Student: A phenylalanine on a strand stands out in this site on acyl-coenzyme A thioesterase THEM4, from Mycobacteriales.

The target sequence is: MAETLRDDGVVFSELSCPRKDEGGRNVAHGGWTAGVLDELVGHTLLLRGEFAVTGTLTVVFHKPVPVEVPLIAETHVLRREGRRVFVSAELRLAETRTILASAEATMVKRPEDHFDRHDKWLAEELKRPAD

The starting minibinder, 94 residues long, is: MKIILDATAEGPEFYNHEIMDAVQGGPGALEGAVLQLANEEDKARVILTFPEDEDPEEVFEFFELSKERGKELEEFLRKRQPDPEAVSVSVTLQ

This is the structural model for those sequences.
């Protein structure tokens, strides 16, 4: 996935659904689509140096998302209310710009050390033998 | 008539990724659907709302499939939440 933060604050992304994330014949699994949109709304803040987690996410599935076809996505901040940031996302076919899925999210800004604590926990967990 | 899958679980703040992995979609099965995720205050909620369908036979068949998907999601969430009161999954017609 290639991402660009534009001067107007829009994050533009180029991507495709890999074959392994197929849910139906030649169609992306709905979980892949939702997960990508969640990732992209988070990246909208992360690329600005803001650390946030998803509080709510609403995904609308407009049309089936094809696997192995070029896609584009655009995300932007709708508004800010305290530590909450509202973000919009659209996923489209690159060639025709047909909207395939869209999302709106409420992102909740977190202290930077929240992610440090997770990283420390993961590092300790990965030192343990597998079950 | 609309089919609604509604799931709630208490647990860790990372439920979004696990719940998204459990959401299934086939060709056209999610067209017009709305997925709502909320993960605040150590609670996760997933609501999947399918569009209205005017064909009663197709609605009934899809309702039975949706109940199977609801059972799969419940089993998935229970692996994370062994307490039955911490997990609630329902599939309804409106």
């Amino acid at each position: 996935m290639a991402e660009t933060l534009r001067d107007d604050g829009v994050v533009f992304s180029e991507l495709s659904c890999p074959r392994k994330d197929e849910g139906g014949r030649n169609v992306a699994h709905g979980g892949w689509t939702a997960g990508v949109l969640d990732e992209l709304v988070g990246h909208t803040l992360l690329l600005r140096g803001e650390f946030a987690v998803t509080g709510t996410l609403t995904v609308v599935f407009h049309k089936p998302v094809p696997v192995e076809v070029p896609l584009i996505a655009e995300t932007h901040v709708l508004r800010r209310e305290g530590r909450r940031v509202f973000v919009s996302a659209e996923l489209r076919l690159a060639e025709t710009r047909t909207i395939l899925a869209s999302a709106e999210a409420t992102m909740v800004k977190r202290p930077e050390d929240h992610f440090d604590r997770h990283d420390k926990w993961l590092a300790e967990e990965l030192k343990r033998p597998a079950d | 008539m609309k089919i609604i899958l509604d799931a709630t679980a208490e647990g860790p703040e990372f439920y979004n990724h696990e719940i998204m992995d459990a959401v299934q979609g086939g060709p056209g099965a999610l067209e017009g659907a709305v997925l709502q995720l909320a993960n605040e205050e150590d609670k996760a909620r997933v609501i999947l709302t399918f569009p209205e369908d005017e064909d009663p036979e197709e609605v009934f068949e899809f309702f039975e499939l949706s109940k199977e998907r609801g059972k799969e999601l419940e089993e998935f969430l229970r692996k994370r939440q062994p307490d039955p009161e911490a997990v609630s999954v329902s599939v309804t017609l409106q």

How do the two meet?

Tutor: Every structure and outcome here is computed, so the verdicts reflect predicted interfaces rather than measured affinities. That phenylalanine is target Phe61, and binder Leu30 and Leu35 rest against it. The binder's second strand and the following loop form backbone hydrogen bonds with target Phe61, Val59, Leu57 and Gly55. At the end of this pairing, binder Glu40 makes a salt bridge with target Arg84. From the binder's first helix, Met20 lies against target Ala34 and Asp38.

Student: If the binder carries Leu35Ala, does its binding to the target get stronger?

Tutor: No, it is predicted to weaken greatly. Binder Leu35 pairs its backbone with target Val59 and leans on Phe61, whereas the alanine variant has no reliable placement. Alanine can form the same backbone bonds, so the missing nonpolar bulk is the likely cause. The starting design remains the incumbent, the best so far, on which the next step builds.

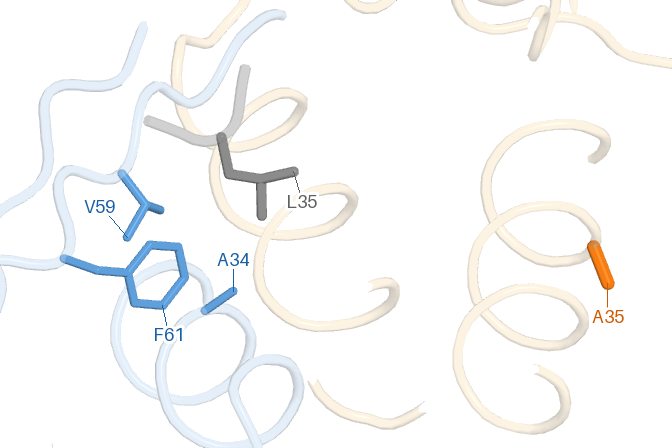
Leu35Ala is overlaid on the earlier pose, with the old side chain gray, the new one orange, and target Ala34, Val59 and Phe61 blue. In every panel, a dashed line is a polar contact in that particular model; a bond that most other predictions lack is treated as absent in the text.

Student: Comment on whether Val23Thr + Glu31Asp + Leu35His + Ala38Ile favours or disfavours binding.

Tutor: It strongly disfavours predicted binding. In the incumbent, Val23 has a backbone hydrogen bond to target His29, while binder Glu31 and Ala38 only graze the target. The variant finds no convincing pose. A polar histidine beside target Phe61 may contribute, but this step cannot separate the substitutions.

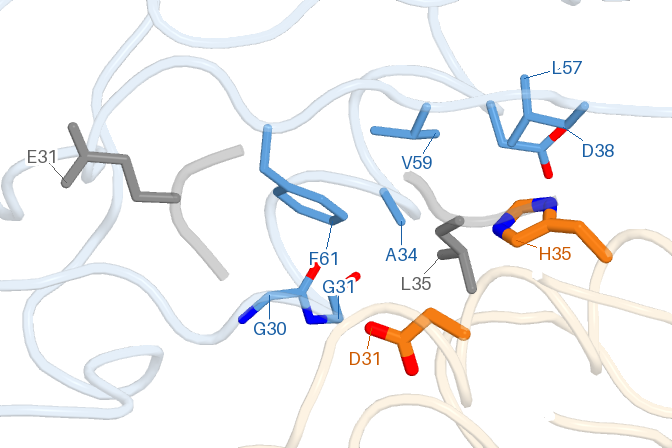
Leu35His and Glu31Asp are overlaid on the earlier pose, with target residues including Ala34, Val59 and Phe61.

Student: Does Leu35Tyr tend to improve or spoil binding?

Tutor: It seems to do neither in the predictions, so the incumbent stays. Tyrosine keeps the backbone bond to target Val59 and lies against Ala34, Val59 and Phe61, suggesting that its ring can stand in for leucine. The binder's first helix gains contacts with target Val53, Phe115 and His118 but loses its bond to His29.

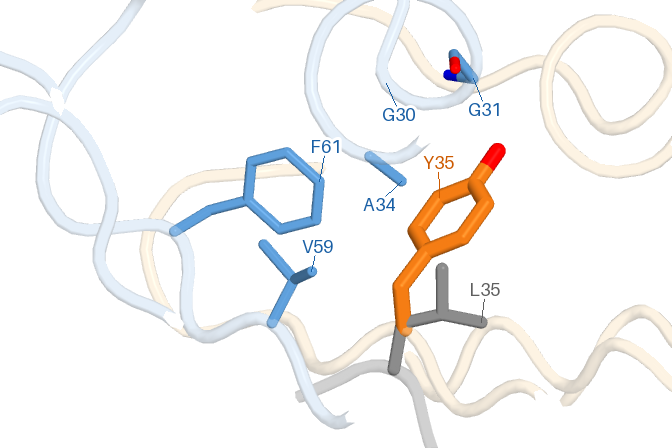
Leu35Tyr is shown with target Gly30, Gly31, Ala34, Val59 and Phe61.

Student: Does Met20Ile + Leu30Val + Gly32Ser + Leu35Ala give the target a stronger partner than the incumbent?

Tutor: No, a much weaker one is predicted, with no dependable pose. Both binder leucines that touch target Phe61 shrink, the glycine paired with its backbone gains a side chain, and the methionine against the target helix becomes branched. Leu35Ala is already damaging alone, so we learn little about the others.

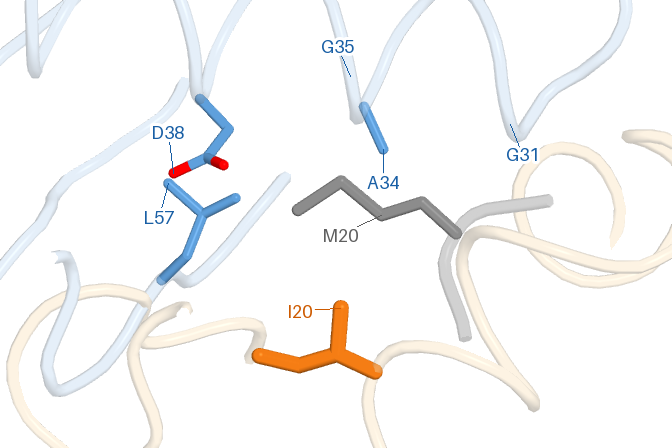
Met20Ile is overlaid on the earlier pose near target Ala34, Gly35 and Asp38.

Student: With Leu30Glu + Leu35Phe + Gln36Asn + Leu37Tyr, would binding get stronger?

Tutor: No, it is expected to weaken sharply. The original side chains cover target Phe61, Thr58 and Leu57, and the variant cannot be placed with confidence. A charge beside target Phe61 or crowding by the new rings could be responsible, though neither is tested alone.

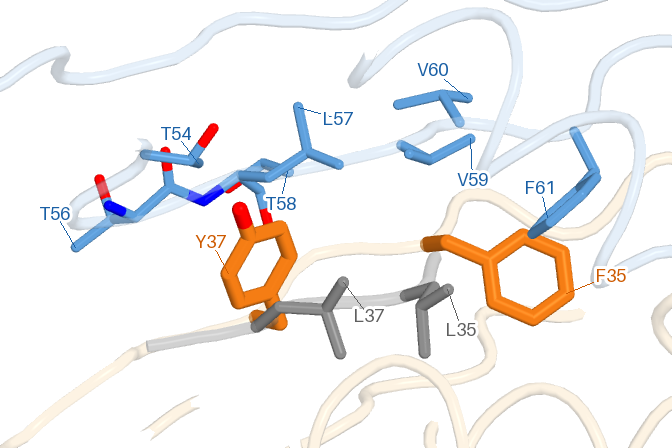
Leu35Phe and Leu37Tyr are overlaid on the earlier pose along target Leu57, Val59 and Phe61.

Student: Does Glu40Gln favour or disfavour binding?

Tutor: It heavily disfavours modelled binding. Binder Glu40 touches target Gly55 and pairs with Arg84, while glutamine leaves no trustworthy pose. Because glutamine is nearly the same size but neutral, the comparison points to the negative charge as the useful feature.

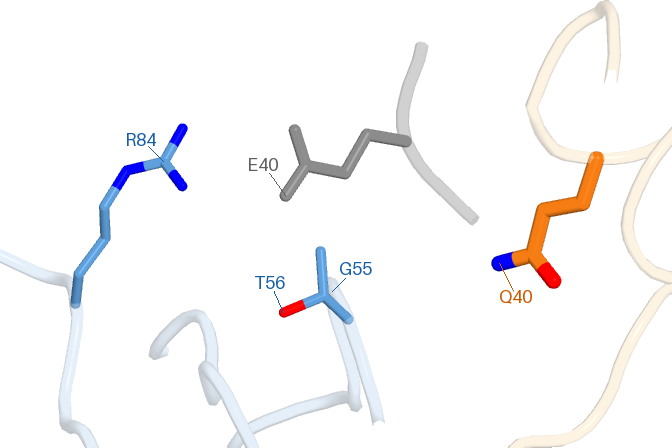
Glu40Gln is overlaid on the earlier pose beside target Gly55, Thr56 and Arg84.

Student: Tell me whether Leu35Gln tends to improve or spoil binding.

Tutor: It tends to spoil predicted binding, and badly. Leucine's contact with target Phe61 gives way to an uncertain placement. Glutamine has comparable reach but a polar tip, so length alone appears insufficient beside that aromatic ring.

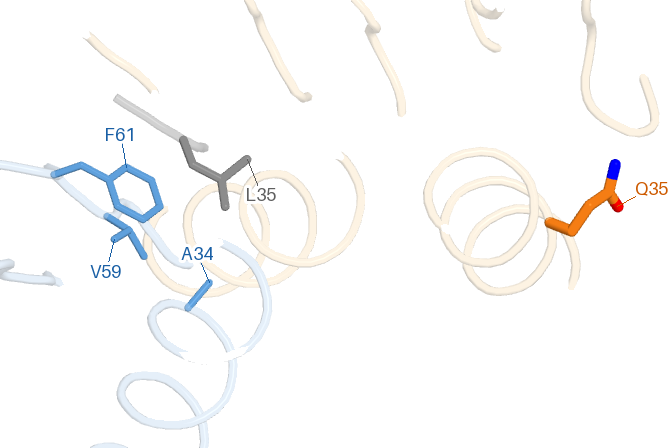
Leu35Gln is overlaid on the earlier pose beside target Ala34, Val59 and Phe61.

Student: Does Glu40Lys make a stronger partner than the incumbent?

Tutor: No, a far weaker one by prediction, without a settled pose. Lysine puts a positive charge where the binder's glutamate pairs with target Arg84. Repulsion is plausible, although the glutamine result suggests that simply losing the salt bridge is enough.

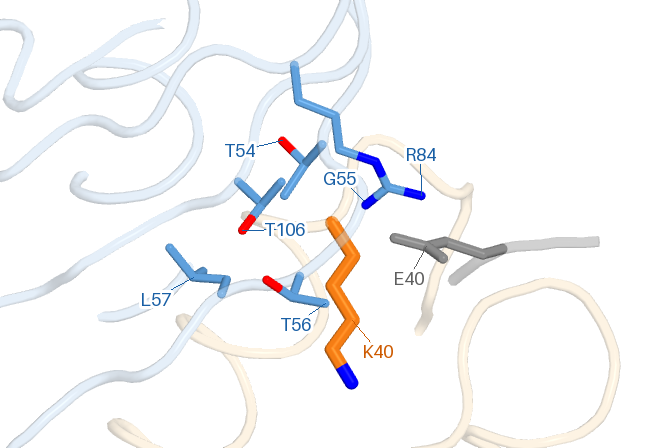
Glu40Lys is overlaid on the earlier pose near target Gly55, Arg84 and Thr106.

Student: If the binder carries Glu13His + Val23Gln + Ala33Tyr + Glu40Leu, does binding strengthen?

Tutor: No, computed binding falls steeply, and no clear pose emerges. In the incumbent, Glu13 has no steady contact, while Val23 and Ala33 bond through their backbones to target His29 and Phe61. Losing the charge opposite target Arg84 could suffice, but the other substitutions may also matter.

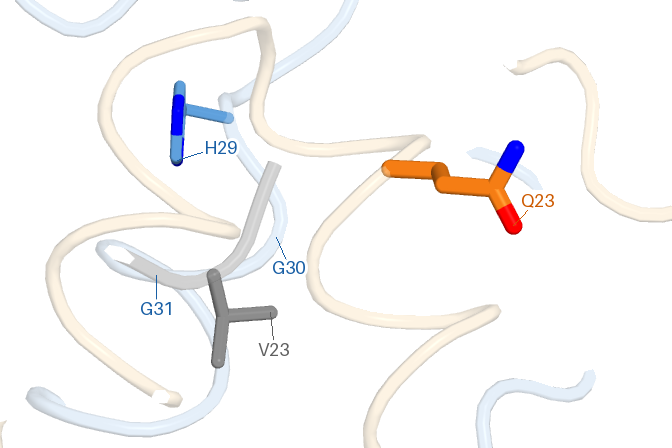
Val23Gln is overlaid on the earlier pose beside target His29, Gly30 and Gly31.

Student: Comment on whether Glu31Asp + Ala33Leu + Leu35Phe + Glu40Phe favours binding.

Tutor: It disfavours predicted binding by a wide margin, leaving the placement unresolved. The binder strand gains bulk opposite target Val59 and Phe61, its lightly contacting Glu31 shortens, and target Arg84 again loses its partner. That last loss prevents a fair judgement of phenylalanine at binder position 35.

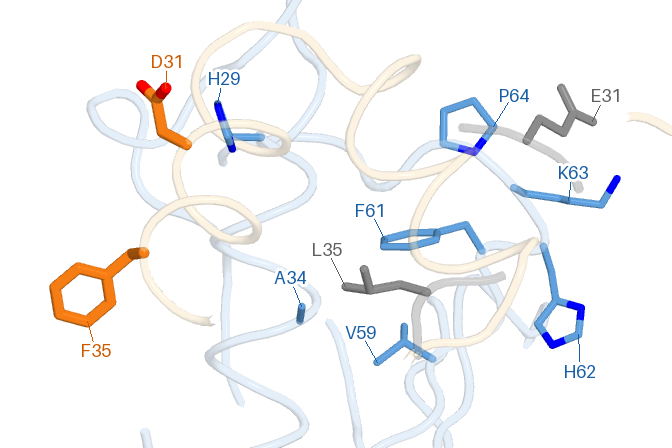
Leu35Phe and Glu31Asp are overlaid on the earlier pose near target Val59, Phe61, His62 and Lys63.

Student: Is Gly25Ala likely to improve or spoil binding?

Tutor: Neither, it seems: predicted binding is about the same, and the starting design stays the incumbent. Binder Gly25 only brushes the target around Gly23 and His29, and alanine makes no steady contact. Elsewhere, new contacts with target Gly30 and Val60 may offset those lost with His29 and Gly24.

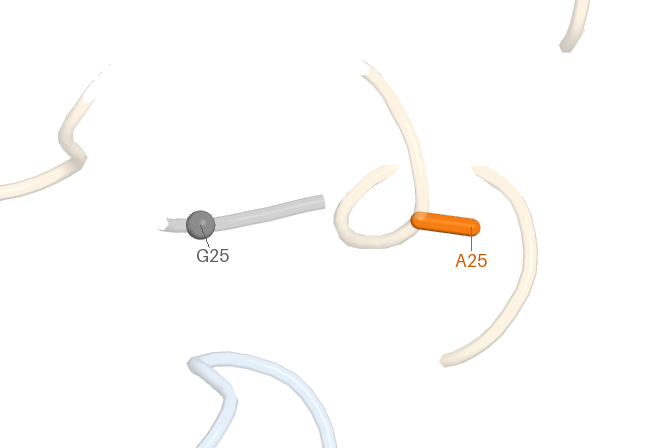
Gly25Ala is shown with the old binder overlaid on the new pose and no target residue close enough to draw.

Student: Does Glu31Lys give the target a stronger partner?

Tutor: Yes, a much stronger one is predicted, and it becomes the incumbent. The local contacts do not explain why: glutamate skims target Phe61 through Pro64, and lysine only skims Phe61 and His62. Farther away, binder Glu13 gains contact with target Val53, and binder Phe14 with target His114 and Phe115, while a bond to target His29 and a contact with Gly24 disappear. Similar helix gains accompany Leu35Tyr without benefit, so they are an uncertain explanation too.

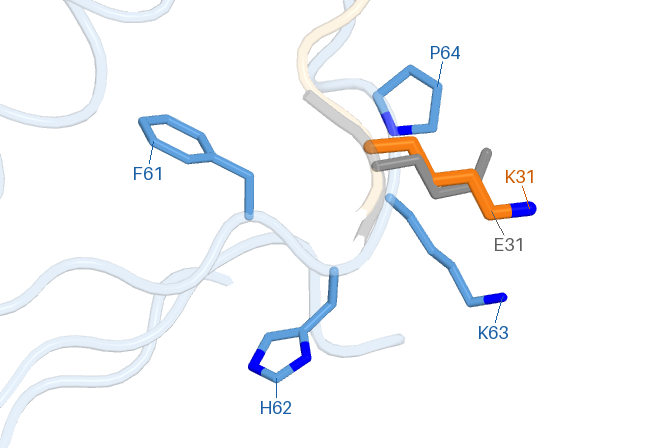
Glu31Lys is shown with target Phe61, His62, Lys63 and Pro64.

Student: If we add Glu13Tyr + Pro27Ile + Leu30Ile + Leu35Glu to that incumbent, does binding get stronger?

Tutor: No, it is predicted to become far weaker, with no credible pose. Beforehand, binder Glu13 touches target Val53 and hydrogen-bonds to His114, binder Pro27 makes little contact, and both leucines meet target Phe61. A charge at binder position 35, against nonpolar target Val59 and Phe61, is a reasonable suspect, though it is not isolated.

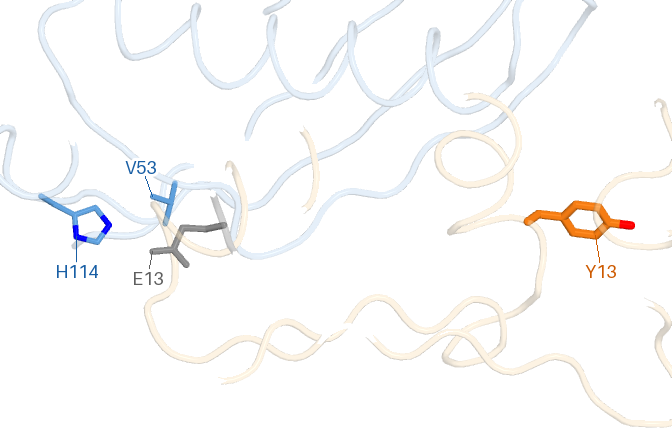
Glu13Tyr is overlaid on the earlier pose beside target Val53 and His114.

Student: Does Leu35Val favour or disfavour binding?

Tutor: It greatly disfavours computed binding. Valine keeps the backbone bond to target Val59 and still touches Phe61, but loses leucine's packing against Val59. Among other shifts, binder His17 loses its hydrogen bond to target Asp38. Being nonpolar is apparently insufficient at binder position 35 when the side chain is this short.

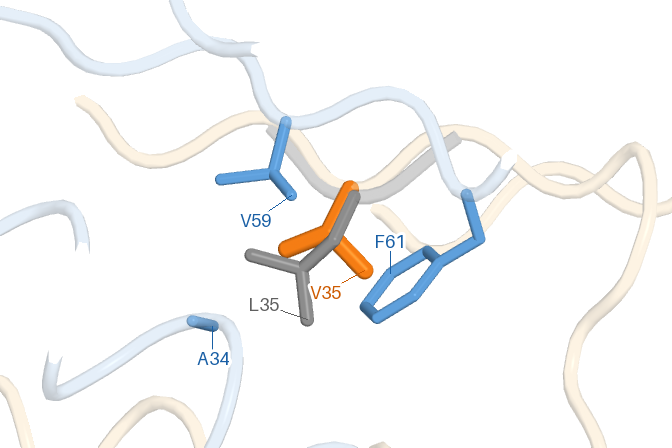
Leu35Val is shown with target Ala34, Val59 and Phe61.

Student: Does Glu13Leu + His17Tyr + Gln36Glu + Ala38Asp tend to improve or spoil binding?

Tutor: It tends to improve predicted binding, and all four substitutions join Lys31 in the new incumbent. The pose shifts. Binder position 13 leaves target Val53 and His114 to rest, as leucine, on Thr54 and Leu57. Binder position 17 trades histidine's bonds to target Gly35 and Asp38 for a tyrosine that hydrogen-bonds to target Asp21 and nestles against His29, Gly31 and Trp32. A ring with a polar tip plausibly suits that mixed patch.

Binder position 36 loosens its contact with target Thr58, while binder Asp38 settles against target Thr56. Binder Met20 now reaches target Gly30, Gly31 and Phe61, and binder Phe14 leaves target His114, Phe115 and His118. No single substitution can take the credit.

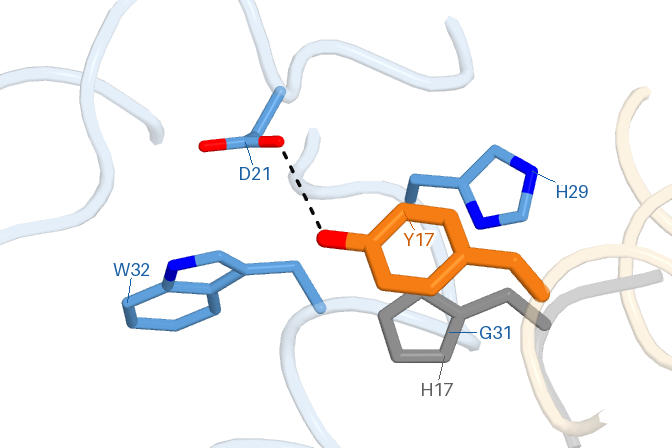
His17Tyr is shown with the old binder overlaid on the new pose, beside target Asp21, His29, Gly31 and Trp32.

Student: Does Tyr17His + Gln24His + Ala29Met + Ala33Val make a stronger partner than the incumbent?

Tutor: No, a far weaker one is modelled, in a different pose. Binder His17 holds none of the tyrosine's contacts, and Met29 loses alanine's contact with target Pro64. Binder His24 bonds to target His29 but lacks glutamine's bond to the target Gly30 backbone. Binder position 33 switches its backbone pairing from target Phe61 to Val59, which suggests that the strand slips out of register. Which substitution drives this is unclear.

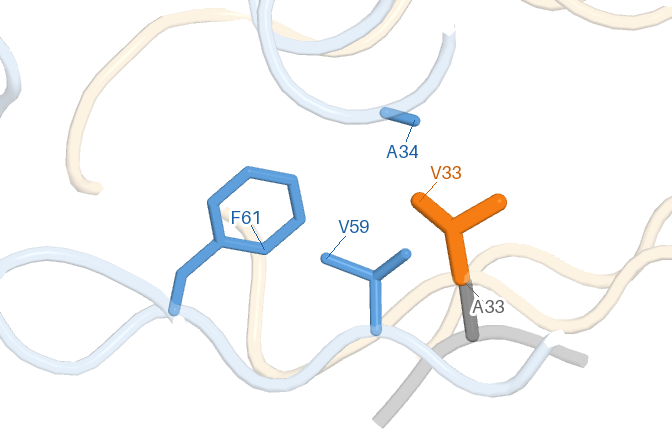
Ala33Val is shown with the old binder overlaid on the new pose, beside target Ala34, Val59 and Phe61.

Student: With Leu30Trp, would binding get stronger?

Tutor: No, it is expected to weaken severely, so the incumbent stands. Binder Leu30 sits against target Phe61, while tryptophan yields no reliable arrangement. Its double ring may be too large for the space beside this loop.

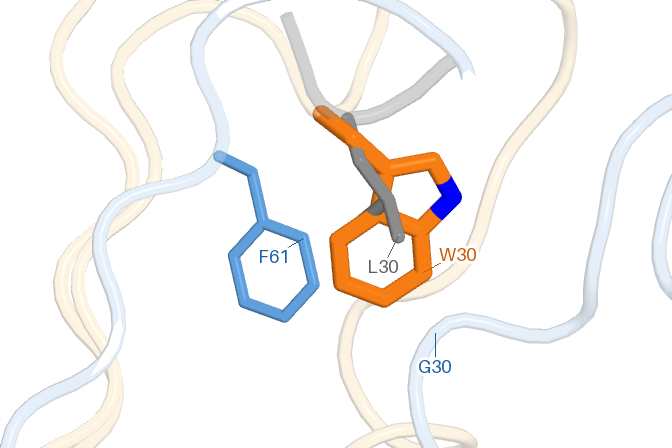
Leu30Trp is shown with target Gly30 and Phe61.

Student: Which design is best overall?

Tutor: The one carrying Glu13Leu + His17Tyr + Glu31Lys + Gln36Glu + Ala38Asp. Its interface is confidently modelled, and its predicted binding is far better than that of the start.

Its sequence is: MKIILDATAEGPLFYNYEIMDAVQGGPGALKGAVLELDNEEDKARVILTFPEDEDPEEVFEFFELSKERGKELEEFLRKRQPDPEAVSVSVTLQ

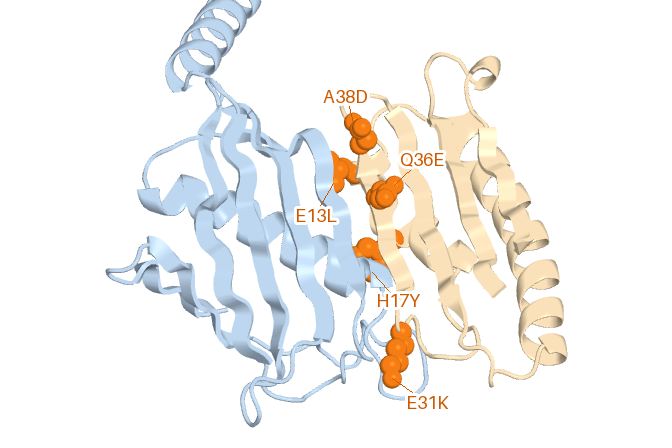
The whole final complex is shown with the target pale blue, the binder pale orange and the side chains that differ from the start as orange spheres.

Student: What does this target want from a binder?

Tutor: The predictions favour a binder strand paired with the target backbone from Gly55 to Phe61, supported by particular side chains. Binder position 35 needs reach and nonpolar surface, as leucine or tyrosine supplies, and position 40 needs a negative charge opposite target Arg84. Leucine suits binder position 30 beside target Phe61, and lysine is strongly preferred to glutamate at binder position 31, for reasons the contacts leave open.

On the binder helix, the favoured arrangement has Leu13 against the target strand, Tyr17 by target Asp21 and Trp32, and binder Met20 reaching target Phe61. The evidence for binder Leu13 and Tyr17 comes only as a group with Glu36 and Asp38. The predictions argue against giving the binder a short or small polar side chain at position 35, a neutral or positive one at 40, or tryptophan at 30.